Researcher: The target is a putative bacterial transposase, possibly just one domain of it, and the binder is a 65-residue minibinder.

Target sequence: MDKTLYKKNRHAIFRLKYHLVVVSKFKRDVINEEIAKRLQEIAKEIFEEAWKCEITNIEFKPNYVHIAFETQPQVQLSKLVNNFKTVSSRLIRKEFKEDVKKYYFDKSYFWAPSYCLLSVGNNANVIIDEYVNNLVEE

Starting binder: QPEALVFEGPDGNEKIHISRDGFKSVKDLLRLRIKILERIIEKNGEHEDFYRRQIELTKKELAKQ

Folding the sequences together gives this model.
């Protein structure tokens, strides 16, 4: 066991690795390039600055975002996720009104209510694929 | 109040937390769990007996709904 690694990355000793998937309301293809760029800024502010997590990868699809991140055990993950969903929904709906209105009209929608949060394993991509494909909303 | 359904991989290293807020019923969530487990078996032959047991247990729970 490398004690130098422990000292250099003391906060990382207690870091847990997760994948978060959040899907657009009704799986609409609302996430264009400019919205994705803004969502990346918002995710960094919330995950890294406010919640002291580290985003290790972020991938945008037209109807979902996949955030791989590391966090310390004391972070309340459901609160982090809901904070990200609430803030990003509000800011994107305000800043990209016409893009969002095309899919949701006058409704205050952006994200589906559900989310998938999984700890790292060999099956993350399979799990994410099945979650997104089988998510059903009213 | 959001709820999360969690199960563990065979070594305790993989945990899945799926929010219940967007699902119509517990039945739909249990069906999704089965689909995920079946896909894992198809893509990864390791621990197949564990995943098949989880499928069996999930099917039994689904029948009670």
């Amino acid at each position: 066991m490398d004690k130098t690694l422990y000292k250099k990355n003391r906060h990382a000793i207690f870091r847990l690795k997760y994948h978060l998937v959040v899907v657009s309301k009704f799986k609409r293809d609302v996430i264009n390039e400019e919205i994705a760029k803004r969502l990346q800024e918002i995710a960094k502010e919330i995950f890294e600055e406010a919640w002291k997590c580290e985003i290790t990868n972020i991938e945008f699809k037209p109807n979902y975002v996949h955030i791989a991140f590391e966090t310390q055990p004391q972070v309340q993950l459901s609160k982090l996720v809901n904070n990200f969903k609430t803030v990003s929904s509000r800011l994107i709906r305000k800043e990209f009104k016409e893009d969002v209105k095309k899919y949701y009209f006058d409704k205050s929608y952006f994200w589906a209510p559900s989310y998938c949060l999984l700890s790292v394993g060999n099956n993350a991509n399979v799990i994410i694929d099945e979650y997104v494909n089988n998510l059903v909303e009213e | 109040q959001p709820e999360a359904l969690v199960f563990e991989g065979p070594d305790g290293n993989e945990k899945i937390h799926i929010s219940r807020d967007g699902f119509k019923s517990v039945k739909d969530l249990l069906r999704l769990r089965i689909k995920i487990l079946e896909r894992i078996i198809e893509k990864n032959g390791e621990h197949e007996d564990f995943y098949r047991r989880q499928i069996e247990l999930t099917k039994k729970e689904l029948a009670k709904q």

Where do they meet?

Modeller: Near the target's C terminus, along a strand from Y115 to S119, the helix after it and the flanking loops. All structures and outcomes here are computational predictions, and none has been measured. The target residues involved are numbered above 100, so lower numbers always mean the binder.

The binder's second strand pairs with the target strand through the backbones of K15, H17 and S19. Its first helix lies against the target helix, and the loop carrying D21 and K24 reaches P113 and E138. Each variant is compared with the parent, the best design so far.

Researcher: What happens with I16F and S19W together?

Modeller: The variant scores below the parent, so neither replacement is kept. In the parent's second strand, I16 rests against target L118 and I127, while S19 pairs with Y115. The variant cannot be placed reliably on the target. Large aromatic rings may crowd the paired strands, but either replacement could be responsible.

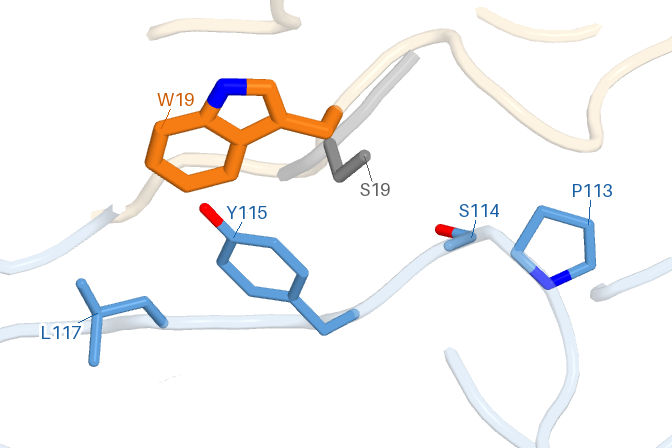
S19W near target P113, S114, Y115 and L117, with the old side chain gray, the new one orange and target residues blue. These views use one predicted model apiece and draw its polar contacts as dashes; the text follows the consensus of the predictions, so the two can differ.

Researcher: And I16V with F23I?

Modeller: This scores above the parent and takes its place. The smaller V16 keeps target I127, though not L118 in this model. In the loop, F23 has no consistent partner, whereas I23 reaches L135. Elsewhere, K24 loses its salt bridge to E138 and I36 its contact with E130. The new hydrophobic contact may explain the gain, but the replacements are not tested separately.

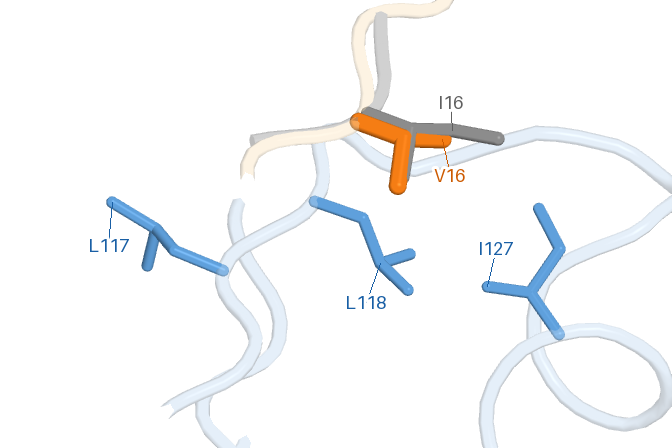
I16V beside target L117, L118 and I127.

Researcher: How does K24R fare in that loop?

Modeller: It scores about level with the parent, and K24 stays. Both side chains lie against target E138. Each is long and positively charged, and arginine's broader tip appears to add nothing useful.

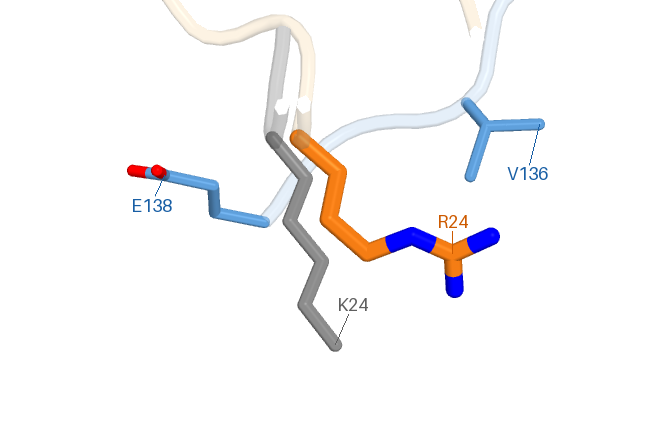
K24R with target V136 and E138.

Researcher: What about R39L, in the first helix?

Modeller: It scores below the parent and is dropped. R39 lies against target V126 and E130 and forms a salt bridge with the latter. Leucine touches both but cannot pair with a charge. That loss probably matters, and the variant falls short even though K24 regains its bridge to E138 and both K35 and I36 pick up contact with E130.

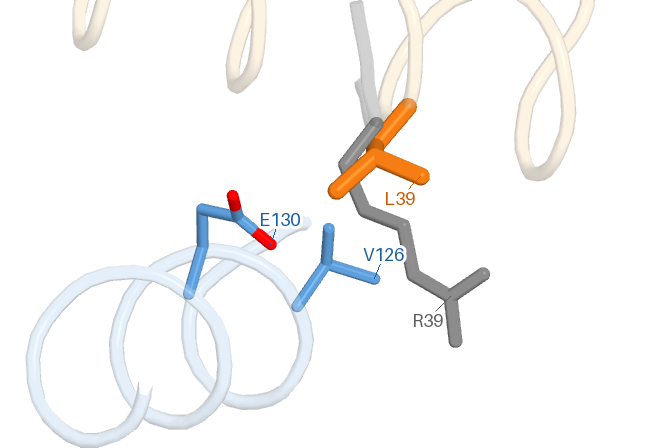
R39L facing target V126 and E130.

Researcher: What does I18R do on the second strand?

Modeller: That variant scores far below the parent, so I18 remains. The isoleucine nestles against target C116 and Y131, linking the target's strand and helix. With arginine, no dependable arrangement of the complex emerges. A likely reason is the cost of putting a long, charged side chain into a largely nonpolar spot.

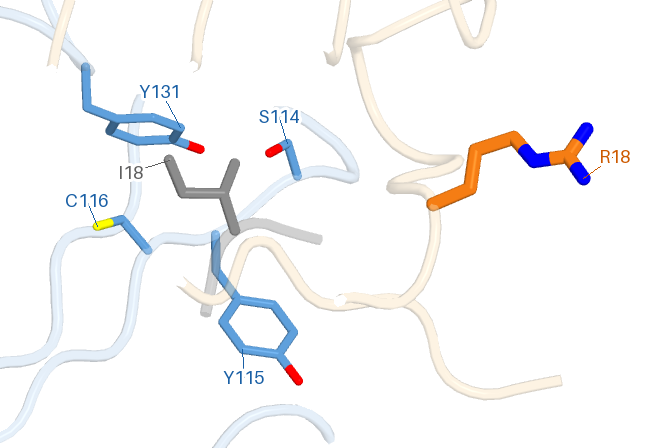
I18R laid onto the earlier design's pose, with target S114, Y115, C116 and Y131.

Researcher: Suppose the loop takes G22K and K24T.

Modeller: The pair scores below the parent and is set aside. G22 makes a backbone hydrogen bond with target E138, and K24 leans on the same residue. K22 only grazes P113 and S114, and T24 has no lasting contact. Both positions thus let go of E138, which plausibly accounts for the drop.

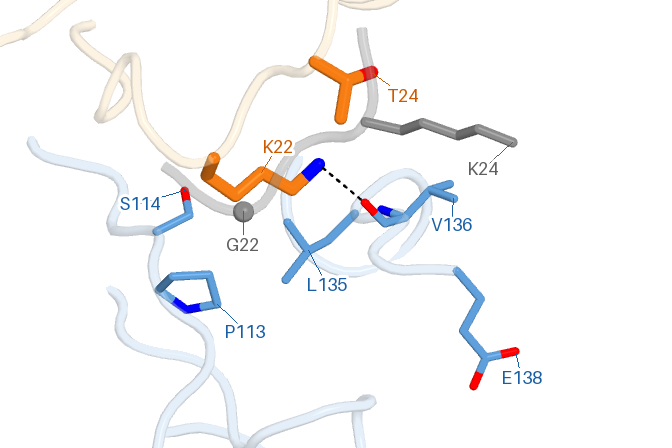
G22K and K24T with target P113, S114, L135, V136 and E138.

Researcher: And G22Y alone?

Modeller: It also scores below the parent, which keeps its glycine. Tyrosine touches target S114, Y131 and L135 and hydrogen-bonds to the backbones of N134 and L135, but the backbone bond to E138 is gone. Glycine may allow a loop shape that neither lysine nor tyrosine adopts easily. Extra contacts do not necessarily make a better design.

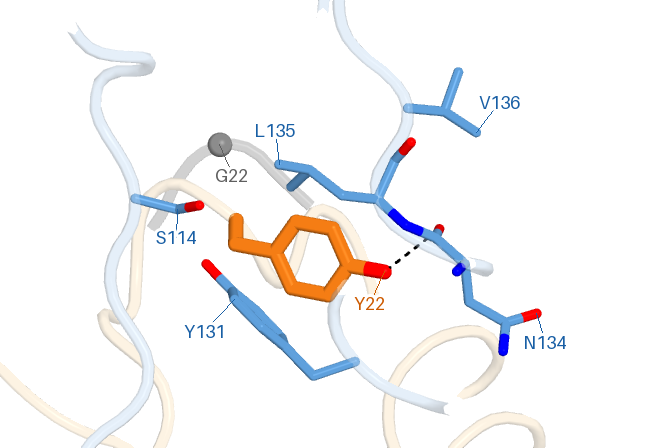
G22Y with the old binder laid onto the new pose, near target S114, Y131, N134, L135 and V136.

Researcher: What comes of D21Y with K35Y?

Modeller: They score far below the parent, and neither is carried forward. In the loop, D21 sits against target P113 and shares a backbone hydrogen bond with S114, while K35 in the helix meets N134. The variant's placement is too uncertain to read contacts from. Trading two charged residues for bulky rings could upset either patch.

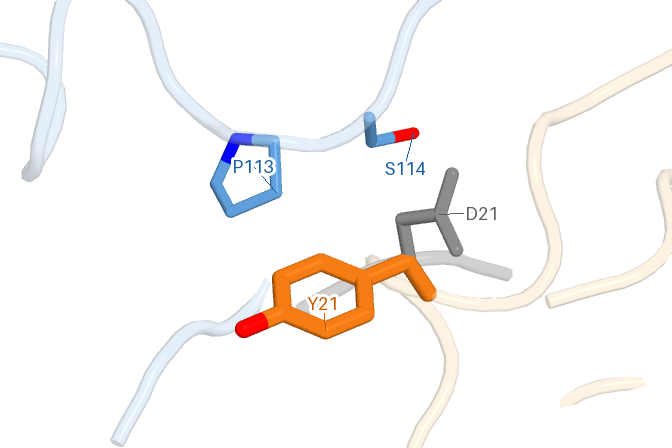
D21Y beside target P113 and S114.

Researcher: How about I18Q and L32R?

Modeller: The variant scores far below the parent and is discarded. I18 contacts target C116 and Y131, and L32 reaches Y131 from the binder's helix. With both made polar, the prediction finds no convincing fit. This agrees with I18R in suggesting a need for nonpolar packing around Y131, although L32R may share the blame.

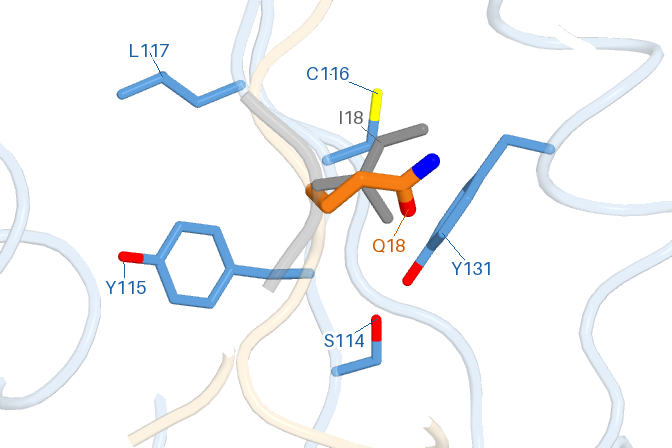
I18Q laid onto the earlier design's pose, with target S114, Y115, C116, L117 and Y131.

Researcher: What about G12P, in the loop before the second strand?

Modeller: It scores above the parent and is carried forward. Neither glycine nor proline holds a contact with the target, though nearby E14 shifts from target G121 to V120. The contacts do not really explain the gain. Proline restricts the backbone, so it may steady the loop leading into the paired strand.

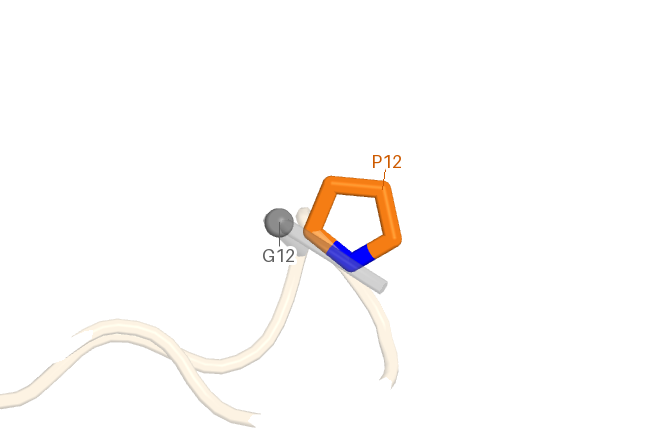
G12P, with no target residue close enough to be drawn.

Researcher: And H17I, within that strand?

Modeller: The variant scores about the same as the parent, so H17 is retained. Either residue makes the backbone hydrogen bond with target L117, as expected of a bond that needs no particular side chain. Further along, S19 gains a hydrogen bond to the Y115 backbone, while S19 and D21 lose their links to S114.

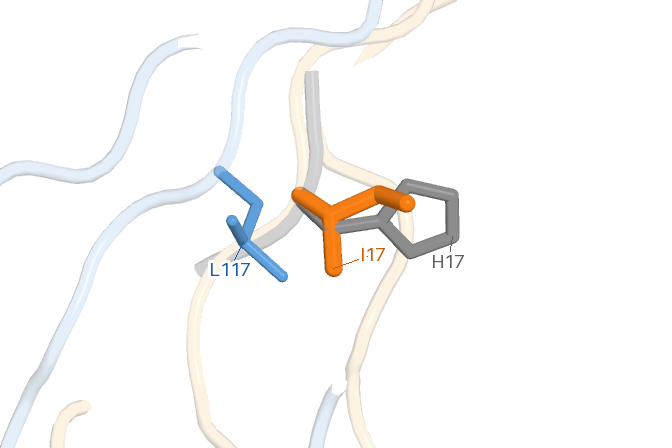
H17I beside target L117.

Researcher: Where do N13P and E14D leave the design?

Modeller: It scores far below the parent, and both loop replacements are dropped. The N13 backbone hydrogen-bonds to target S119, whereas P13 merely brushes S119, V120 and G121. E14 rests on V120; D14 instead touches G121, N123 and I127 and forms hydrogen bonds along G121 to N123. Binder F7 gains I127, but V16 loses L118, which it touches in this parent. The loop may be rearranging at the expense of the strand's fit.

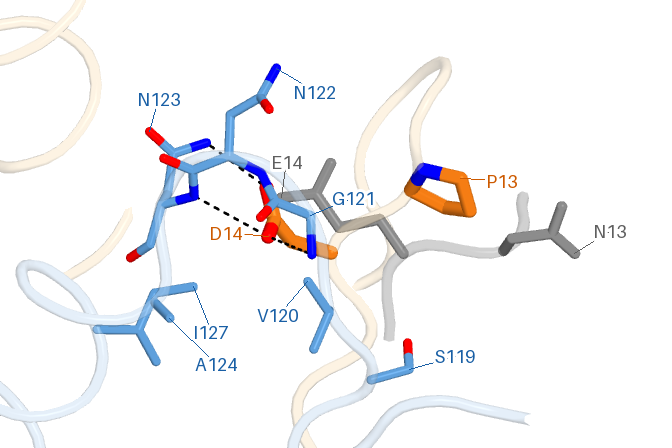
N13P and E14D near target S119 through A124 and I127.

Researcher: What if N13P comes with R39K?

Modeller: That combination scores below the parent and is not kept. P13 again gives up the bond to target S119. K39 still touches V126 and E130 but, despite its charge, lacks arginine's salt bridge. E14 also moves from V120 toward G121 through N123, and binder E3 loses Y115. Both losses at the replaced positions echo earlier variants, but their effects cannot be separated here.

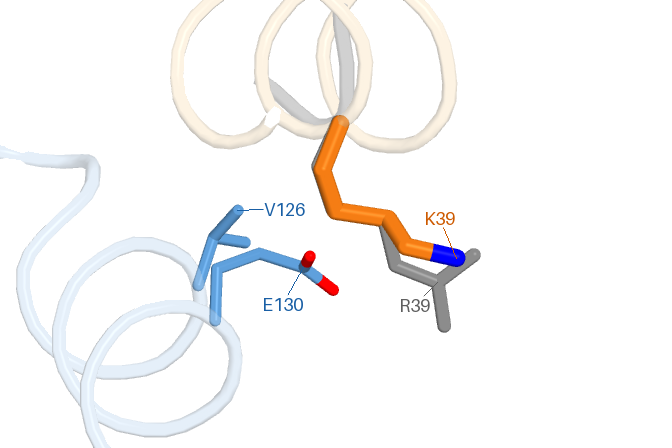
R39K facing target V126 and E130.

Researcher: How do F7W and L32I fare?

Modeller: They score above the parent, and this variant becomes the new one. In the first strand, F7 only skims target I127, and W7 has no regular partner. L32 touches Y131 and N134, while I32 keeps just N134. The added contacts lie elsewhere: H17 settles against Y115 and L117, and G22 recovers its backbone bond to E138, although E3 loses Y115. Repacking within the binder may seat it better, but neither replacement can take the credit alone.

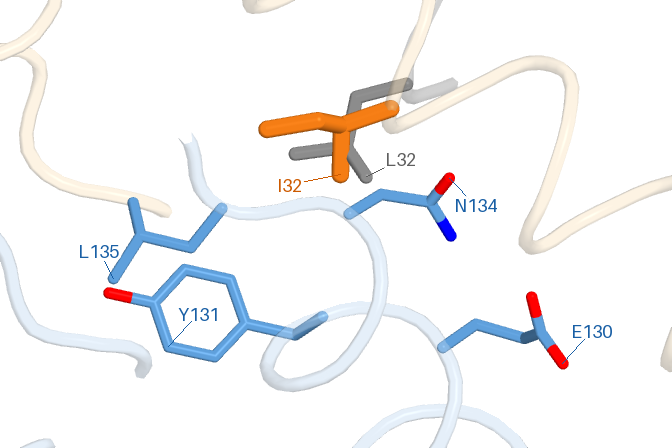
L32I with target E130, Y131, N134 and L135.

Researcher: And I32L with K43E, both in the first helix?

Modeller: This scores below the parent, so I32 and K43 stay. Leucine regains target Y131 alongside N134, E43 touches V126 just as lysine does, and K35 adds a hydrogen bond to N134. Those contacts do not account for the decline. A negative charge may be unwelcome near the helix bearing E130, but the return to leucine could also contribute.

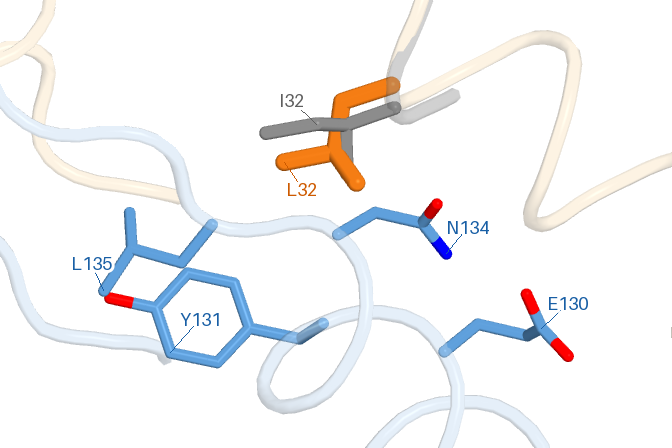
I32L with target E130, Y131, N134 and L135.

Researcher: What happens with H17Y and S19H?

Modeller: The variant scores far below the parent, which stands. H17 lies against target Y115 and L117 and hydrogen-bonds to both, while S19 does likewise with S114 and Y115. The variant has no trustworthy position on the target. Since position 17 tolerates isoleucine, and both variants with a ring at 19 fall short, crowding at 19 is plausible, though never isolated.

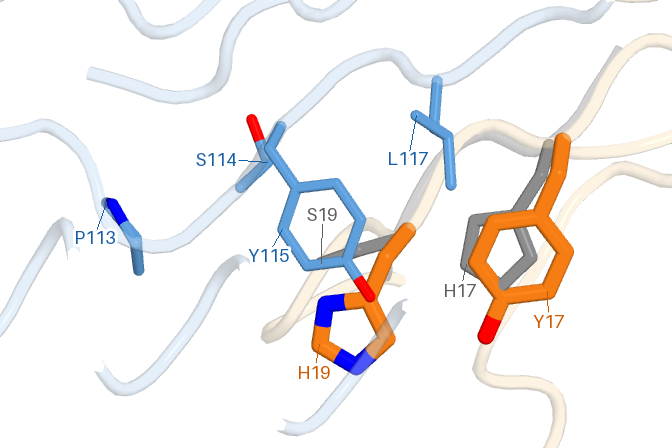
H17Y and S19H with target P113, S114, Y115 and L117.

Researcher: Which design is best overall?

Modeller: The one carrying F7W, G12P, I16V, F23I and L32I. It scores far above the starting binder, and its interface is predicted with confidence.

Final binder: QPEALVWEGPDPNEKVHISRDGIKSVKDLLRIRIKILERIIEKNGEHEDFYRRQIELTKKELAKQ

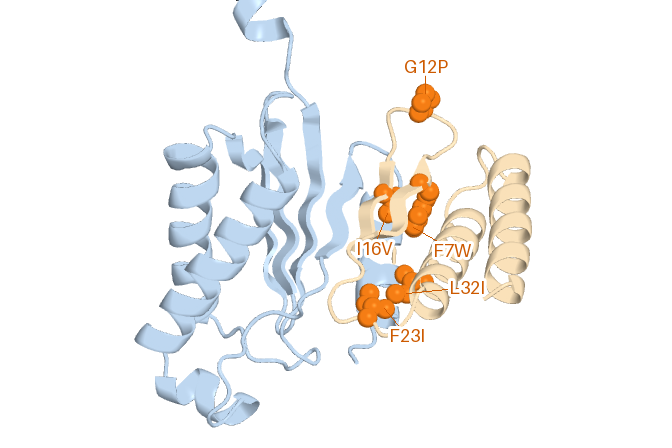
The whole final complex, with the target pale blue, the binder pale orange and side chains that differ from the start as orange spheres.

Researcher: So what does this target want from a binder?

Modeller: The predictions favor a strand that pairs with target Y115 to S119 through binder positions 15, 17 and 19. Between these belong branched, nonpolar side chains: V16 against L118 and I127, and especially I18 against C116 and Y131. Histidine or isoleucine serves at 17, while 19 appears best left small.

Along the binder's helix, they favor arginine at 39 for its salt bridge to target E130, which neither leucine nor lysine reproduces. Around it, the best design places I32 and K35 against N134, I36 and I40 against I127, and K43 against V126.

In the loops, they favor proline at 12 and glycine at 22, whose backbone reaches target E138. Evidence from paired replacements also supports keeping N13 by S119, D21 by P113 and S114, and a nonpolar I23 against L135.

The predictions argue most directly against a positive charge at 18, leucine at 39 and tyrosine at 22. With less certainty, because the replacements come in pairs, they discourage proline at 13, polar residues at 18 and 32, a negative charge at 43, and bulky rings at 16, 19, 21 or 35.